Fitting a nanobody to a Cro/CI family regulator

A surface that mixes small nonpolar side chains, aromatic rings, exposed backbone and charges of both signs poses an awkward problem: a binder must cover the greasy parts without stranding polar groups away from water. Such a site, formed by helices and loops, was the target here, on a Cro/CI family transcriptional regulator from Comamonadaceae. Every structure and binding effect described was computed rather than measured.

Target sequence: MKPSALLAYFGSQAAIARTLGCSQPSVNEWFEKDSVPEGRQYQAQLATNGELVADRPADRAAALGLSPGGAAHCLSPSVSEGAHA

Starting nanobody, numbered sequentially along its chain: EVKLVESGGGLVQPGGSLRLSCAASGSTEIPNRMGWYRQTPGKQRDLVADILKFGFPDYGDSVKGRFTISRDNTKNTVYLQMNSLKPEDTAVYYCYGYFYGFREYWGQGTQVTVSS

Backbone model:
């Protein structure tokens, strides 16, 4: 998810920071970079009972314009077949 | 059209308990966050407690271990159990509801007075 999805769900940067147990300056850095750290994304997914979903490594790499081929090679053939998962 | 209706305030002796309730009406949507703020004369509103749609309560430092927040999503209602009340807990308690997409609502407030 993007920082904007956190903001719409929780209502403020202060609410995000309280929920995830981090500082508000850290949350502000996520908005400046337009990126949520992977571990914080999983925390938000748990706190929201899956209403917010963490980015998968392949989806994140594709969204950033990075090379997805290396990530796909590291996955089993069933994972590449299950790209919908 | 969303309304927050508080109940359960009143006068109680130090060491006593009260239970506040707040029901959200006028929408079938479940608020992402509900909770309580309190205000004393001449001071800013302070967070007492809030809770997300699926749990994860959070508390203001001065009430941790004494107050318990819970919610019932089938009734769109939030509850605040206040134990071991102190004179410093005397305030107007405001119900708060946050709906997805920056829609905030406040109750009219209920007076809690802790006094001998």
């Amino acid at each position: 998810m993007k920082p904007s999805a956190l903001l719409a769900y929780f209502g403020s940067q202060a609410a995000i920071a309280r929920t995830l147990g981090c500082s508000q300056p850290s949350v502000n850095e996520w908005f400046e970079k337009d990126s949520v750290p992977e571990g914080r994304q999983y925390q938000a997914q748990l706190a929201t009972n899956g209403e917010l979903v963490a980015d998968r490594p392949a989806d994140r790499a594709a969204a950033l314009g990075l090379s997805p081929g290396g990530a796909a090679h590291c996955l089993s053939p069933s994972v590449s077949e299950g790209a919908h998962a | 059209e969303v309304k927050l209706v508080e109940s359960g305030g009143g006068l109680v002796q130090p060491g006593g308990s009260l239970r506040l309730s707040c029901a959200a009406s006028g929408s079938t949507e479940i608020p992402n966050r509900m909770g309580w703020y309190r205000q004393t004369p001449g001071k800013q509103r302070d967070l007492v407690a809030d809770i997300l749609k699926f749990g994860f309560p959070d508390y203001g430092d001065s009430v941790k271990g004494r107050f318990t927040i819970s919610r019932d999503n089938t009734k769109n209602t939030v509850y605040l159990q206040m134990n071991s009340l102190k004179p410093e807990d005397t305030a107007v308690y405001y119900c708060y509801g946050y709906f997805y997409g920056f829609r905030e609502y406040w109750g009219q407030g209920t007076q809690v007075t802790v006094s001998s």

In the starting model, the nanobody's CDR3 loop lay over target residues L7 to G11, with N32 of CDR1 against target Y9. CDR2 covered target F10 and the stretch around A47 to E51, while its D50 and D58 formed salt bridges with target R18. Each step edited the working design, the best one so far.

Step 1, G101W in CDR3, left predicted affinity about the same. The glycine had made a backbone-to-backbone hydrogen bond with target A8. Tryptophan kept that bond and also leaned against A8, while binder Y98 gained contact with target Y9. A backbone bond needs no particular side chain, and the extra packing apparently added little. Glycine stayed.

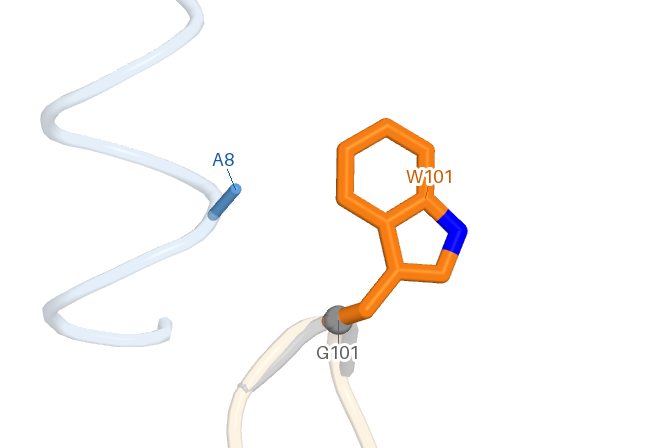
G101W beside target A8, with the old side chain gray, the new one orange and target residues blue. Throughout, dashed lines are the polar contacts of just the one model drawn; a bond that most other predictions lack is treated as absent in the text.

Step 2, F102G in CDR3, was predicted to impair binding. The phenylalanine ring had rested on target L7 and A8, and without it the nanobody could not be placed reliably. Glycine leaves those nonpolar groups uncovered and loosens the loop, either of which could explain the result.

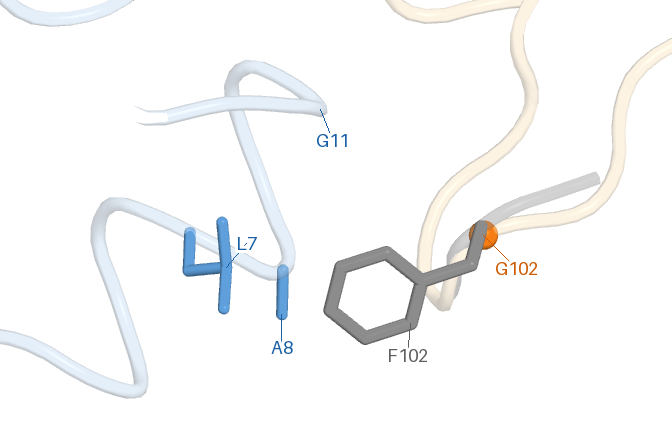
F102G with target L7, A8 and G11.

Step 3 paired F54Y with F56M in CDR2, and predicted affinity increased. Tyrosine preserved the ring's contacts with target T48, N49 and E51 and added a hydrogen bond to E51. Methionine kept target A47 but gave up L46, and binder Y98 gained contact with target Y9. A hydroxyl-bearing ring plausibly suited this polar patch, though neither edit was tested alone. Both entered the working design.

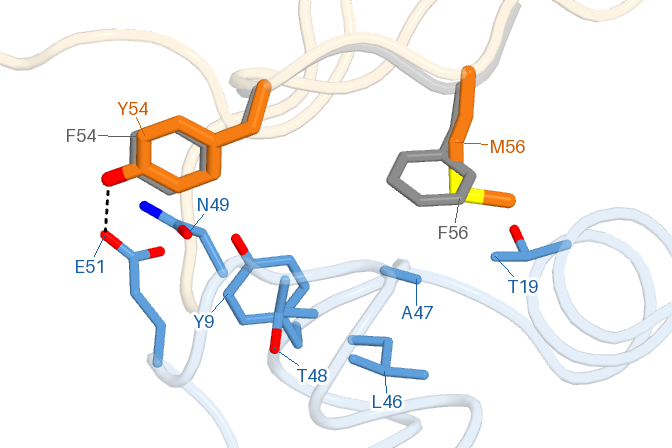
F54Y and F56M with target residues including L46, A47, T48, N49 and E51.

Step 4 combined N32L in CDR1 with L52K in CDR2, giving what was expected to be a much weaker binder. N32 had lain against target Y9 and hydrogen-bonded to its backbone, while binder L52 had touched target F10. No dependable arrangement emerged for the variant. Leucine cannot replace an amide's hydrogen bond, and lysine brings charge to a nonpolar contact, so either edit could have been responsible.

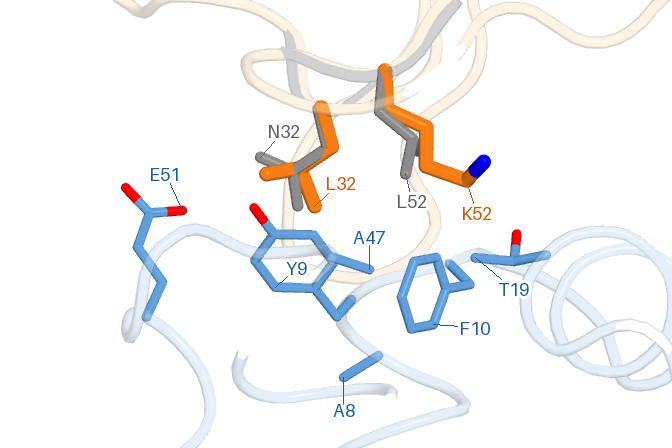
N32L and L52K overlaid on the working design's pose, near target Y9, F10 and A47.

In step 5, Y54I in CDR2 and Y100L in CDR3 sharply decreased predicted affinity. Y54 had met target T48, N49 and E51, and Y100 had covered target A8 and Y9. The variant's position was uncertain. Branched aliphatic chains offer neither a flat face nor a hydroxyl for the bond to E51, but the cost could not be divided between the edits.

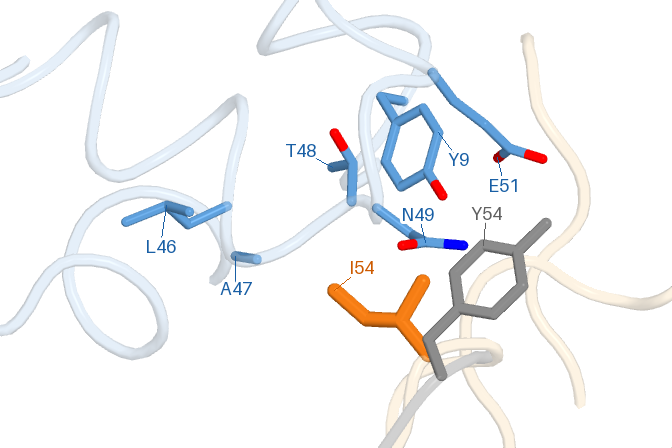
Y54I overlaid on the working design's pose, near target T48, N49 and E51.

Step 6, R33V in CDR1 with F102G, was expected to yield a weaker binder. In the working design, R33 hydrogen-bonded to target T19 but sat near the like charge of target R18, and F102 contacted target L7, A8 and G11. Valine only grazed target F10, and glycine scarcely reached A8. Any relief from charge repulsion apparently failed to offset the missing ring, whose removal had already been unfavorable alone.

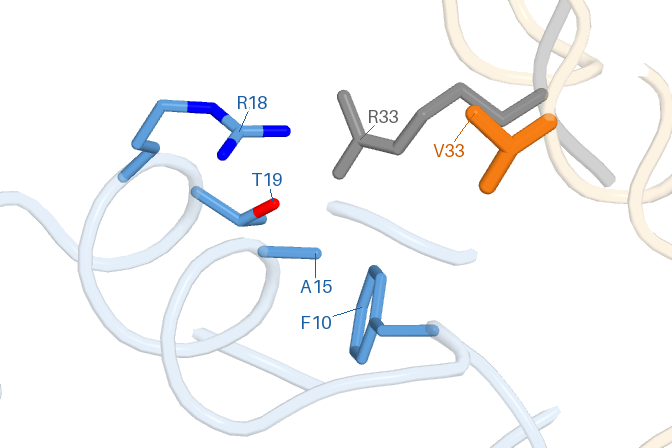
R33V with target F10, A15, R18 and T19.

Step 7 joined R33V to Y100G, and predicted affinity was essentially unchanged. Valine held no lasting target contact in place of arginine's bond to T19, glycine merely brushed target A8 and Y9, and binder F102 lost target G11. The contacts did not explain why these losses were tolerated, although removing the repulsion with target R18 may have compensated. Neither edit was kept.

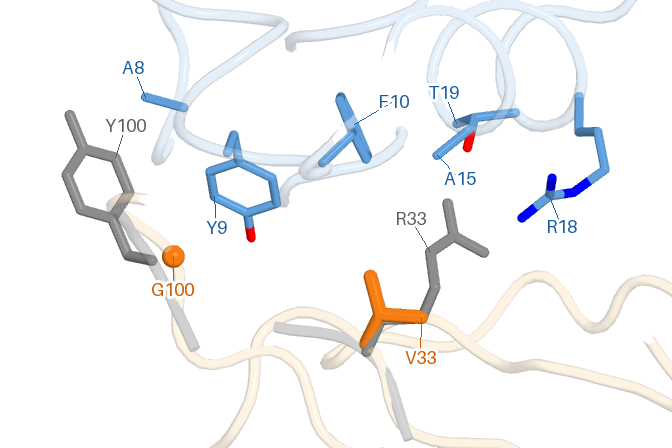
R33V and Y100G with target A8, Y9, F10, A15, R18 and T19.

Step 8, L52D in CDR2, was predicted to impair binding severely. Leucine had sat against the ring of target F10, whereas the aspartate variant found no convincing fit. A carboxylate is costly to strip of water, and a phenyl ring offers little in return, which suggested that this spot needed a nonpolar partner.

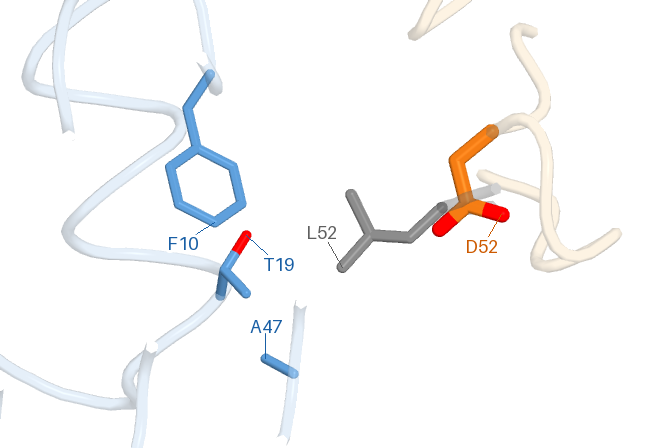
L52D with target F10, T19 and A47.

With N32R and Y54A in step 9, predicted affinity decreased greatly. The edits removed the amide bonded to the backbone of target Y9 and the tyrosine spanning target T48, N49 and E51, and no new contacts could be assigned with confidence. Arginine may have been too long for its place, alanine too short, or both.

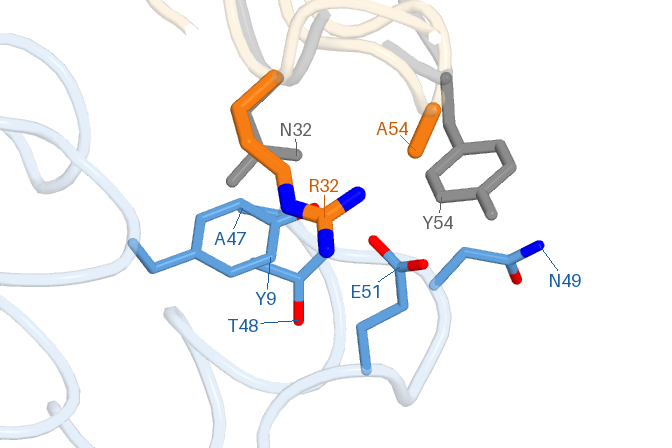
Y54A and N32R with target Y9, A47, T48, N49 and E51.

Step 10, Y100W in CDR3, produced a design expected to be a weaker binder. Tryptophan retained tyrosine's contacts with target A8 and Y9 and extended to the target's E51 and L52. The contacts alone did not explain the decline, though the larger ring might have shielded E51 from water. Touching more of the target was no guarantee of improvement.

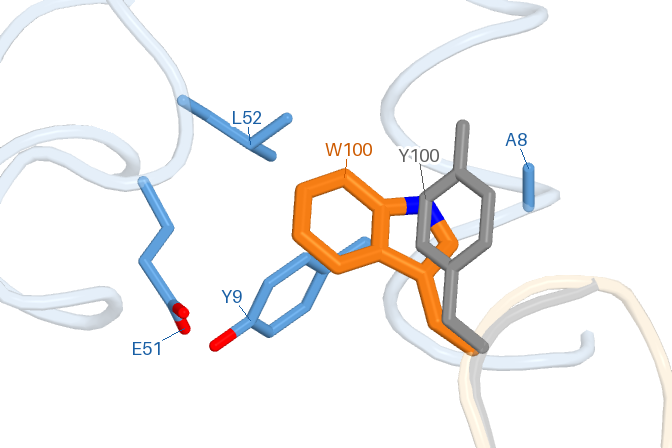
Y100W with the target's A8, Y9, E51 and L52.

Step 11 introduced Y54Q in CDR2, and predicted affinity decreased. Glutamine hydrogen-bonded to target Y9, giving up tyrosine's packing against target T48, N49 and E51 and its bond to E51. Binder F102 also lost target G11. Hydrogen-bonding ability by itself thus seemed insufficient at this position, where a rigid ring could also cover the surface.

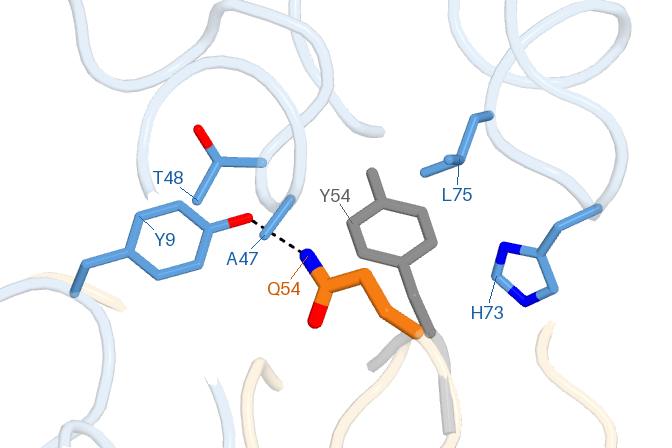
Y54Q with the earlier binder overlaid on the new pose, showing target Y9, A47, T48, H73 and L75.

Step 12, L52W with D58M in CDR2, was predicted to impair binding heavily. Leucine had contacted target F10, and aspartate had paired with target R18. The variant could not be positioned with any certainty. Tryptophan may have crowded the space beside F10, but this step alone could not separate that effect from the loss of the salt bridge.

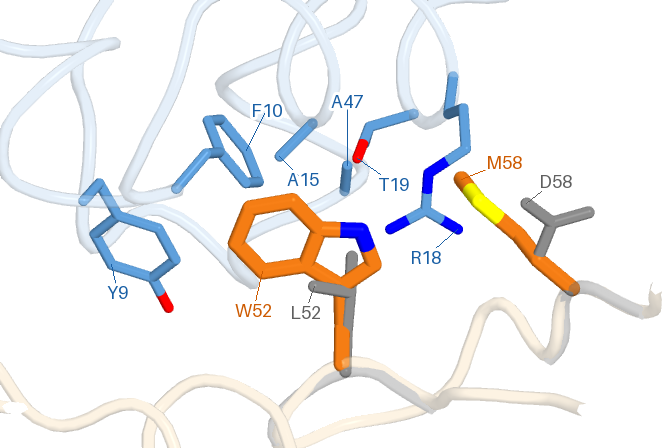
L52W and D58M overlaid on the working design's pose, near target F10, R18, T19 and A47.

In step 13, the CDR3 edits Y98V and F102M lowered predicted affinity. Y98 had hydrogen-bonded to the backbone of target A8 and lain along Y9, F10 and G11, whereas the short valine only skimmed F10 and G11. Methionine kept target L7 and G11 but lost A8. Both positions thus let go of A8, a plausible shared cause.

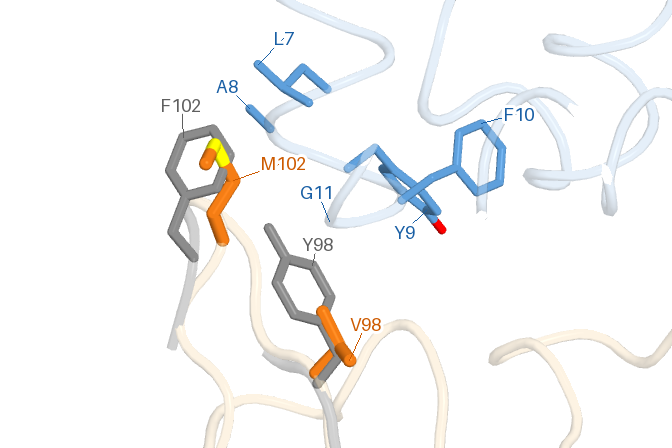
Y98V and F102M with target L7, A8, Y9, F10 and G11.

Step 14, D58M alone, was predicted to improve binding. The salt bridge to target R18 gave way to packing against R18 and T19. Binder R33 gained contacts with target F10 and A15, while F102 lost target G11. Arginine and threonine both carry nonpolar carbons that methionine can cover, and binder D50 still paired with R18, so a second carboxylate may have been dispensable. D58M joined the working design, and its result pointed to L52W as the likely problem in step 12.

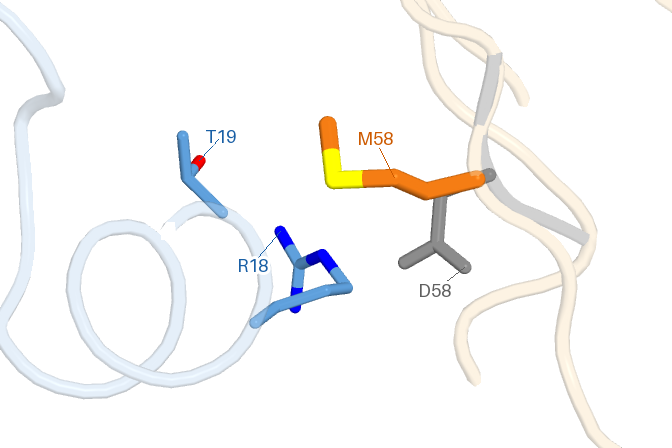
D58M with target R18 and T19.

After Y98L and F102M in step 15, the nanobody was expected to be a far weaker binder. Leucine reached target F10 and G11 but lost tyrosine's contacts with A8 and Y9, including the backbone hydrogen bond. Methionine kept target L7 and traded A8 for G11. Elsewhere, binder R33 lost target F10 and A15, while K53 gained packing against target E51. As in step 13, releasing A8 may have contributed.

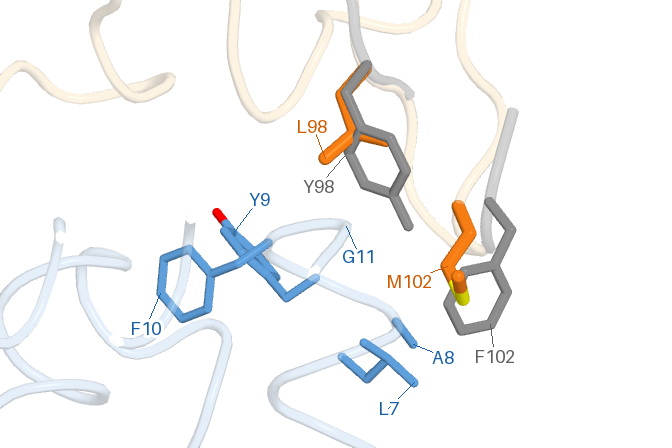
Y98L and F102M with target L7, A8, Y9, F10 and G11.

Step 16, F102L, decreased predicted affinity. Like methionine, leucine touched target L7 and G11 rather than L7 and A8, and binder K53 again settled against target E51. This single edit suggested that nonpolar character was not enough here, and that the broad ring was better shaped to cover A8.

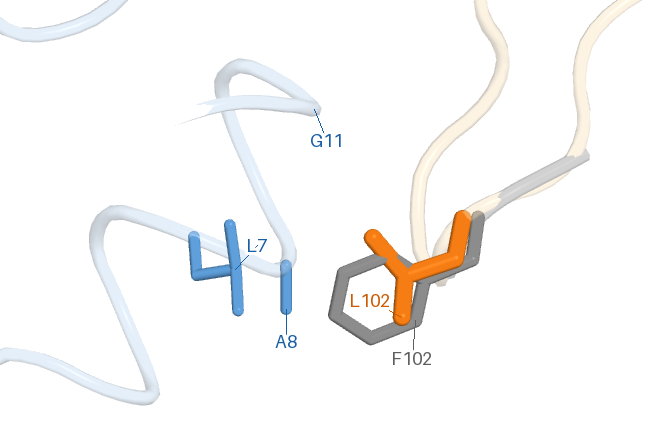
F102L with target L7, A8 and G11.

Step 17, L52S, brought a large decrease in predicted affinity. Leucine had bridged target F10 and A47, and the serine variant had no trustworthy placement. Since serine is uncharged, charge could not explain every loss at this position. A need for a medium-sized hydrophobic side chain fitted all the replacements tried.

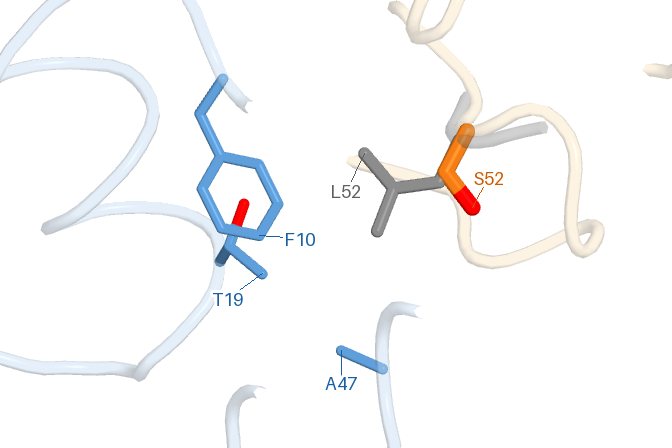
L52S overlaid on the working design's pose, with target F10, T19 and A47.

The best design overall was that of step 14, carrying F54Y, F56M and D58M. It was expected to be a much stronger binder than the starting nanobody, although its interface was modelled with only moderate confidence.

Final sequence: EVKLVESGGGLVQPGGSLRLSCAASGSTEIPNRMGWYRQTPGKQRDLVADILKYGMPMYGDSVKGRFTISRDNTKNTVYLQMNSLKPEDTAVYYCYGYFYGFREYWGQGTQVTVSS

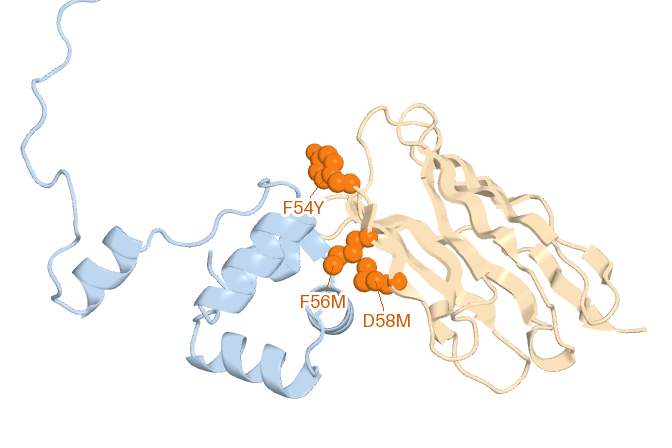
The whole final complex, with the target pale blue, the binder pale orange and the side chains changed by F54Y, F56M and D58M as orange spheres.

The predictions favored a binder with leucine at position 52, against target F10 and A47, and aromatic rings at 98 and 102 around target A8, with Y98 bonding to its backbone. They favored tyrosine at 54 for target T48, N49 and E51, together with methionine at 56. Around target R18, they preferred methionine at 58 alongside the D50 salt bridge to a pair of carboxylates. Binder N32 and its bond to target Y9 seemed worth keeping, though it was never edited alone, while extra bulk brought nothing at 101 and was unfavorable at 100. The choices to avoid, on these predictions, were charged, small polar or oversized side chains at binder position 52 and the loss of the rings at 54, 98 and 102.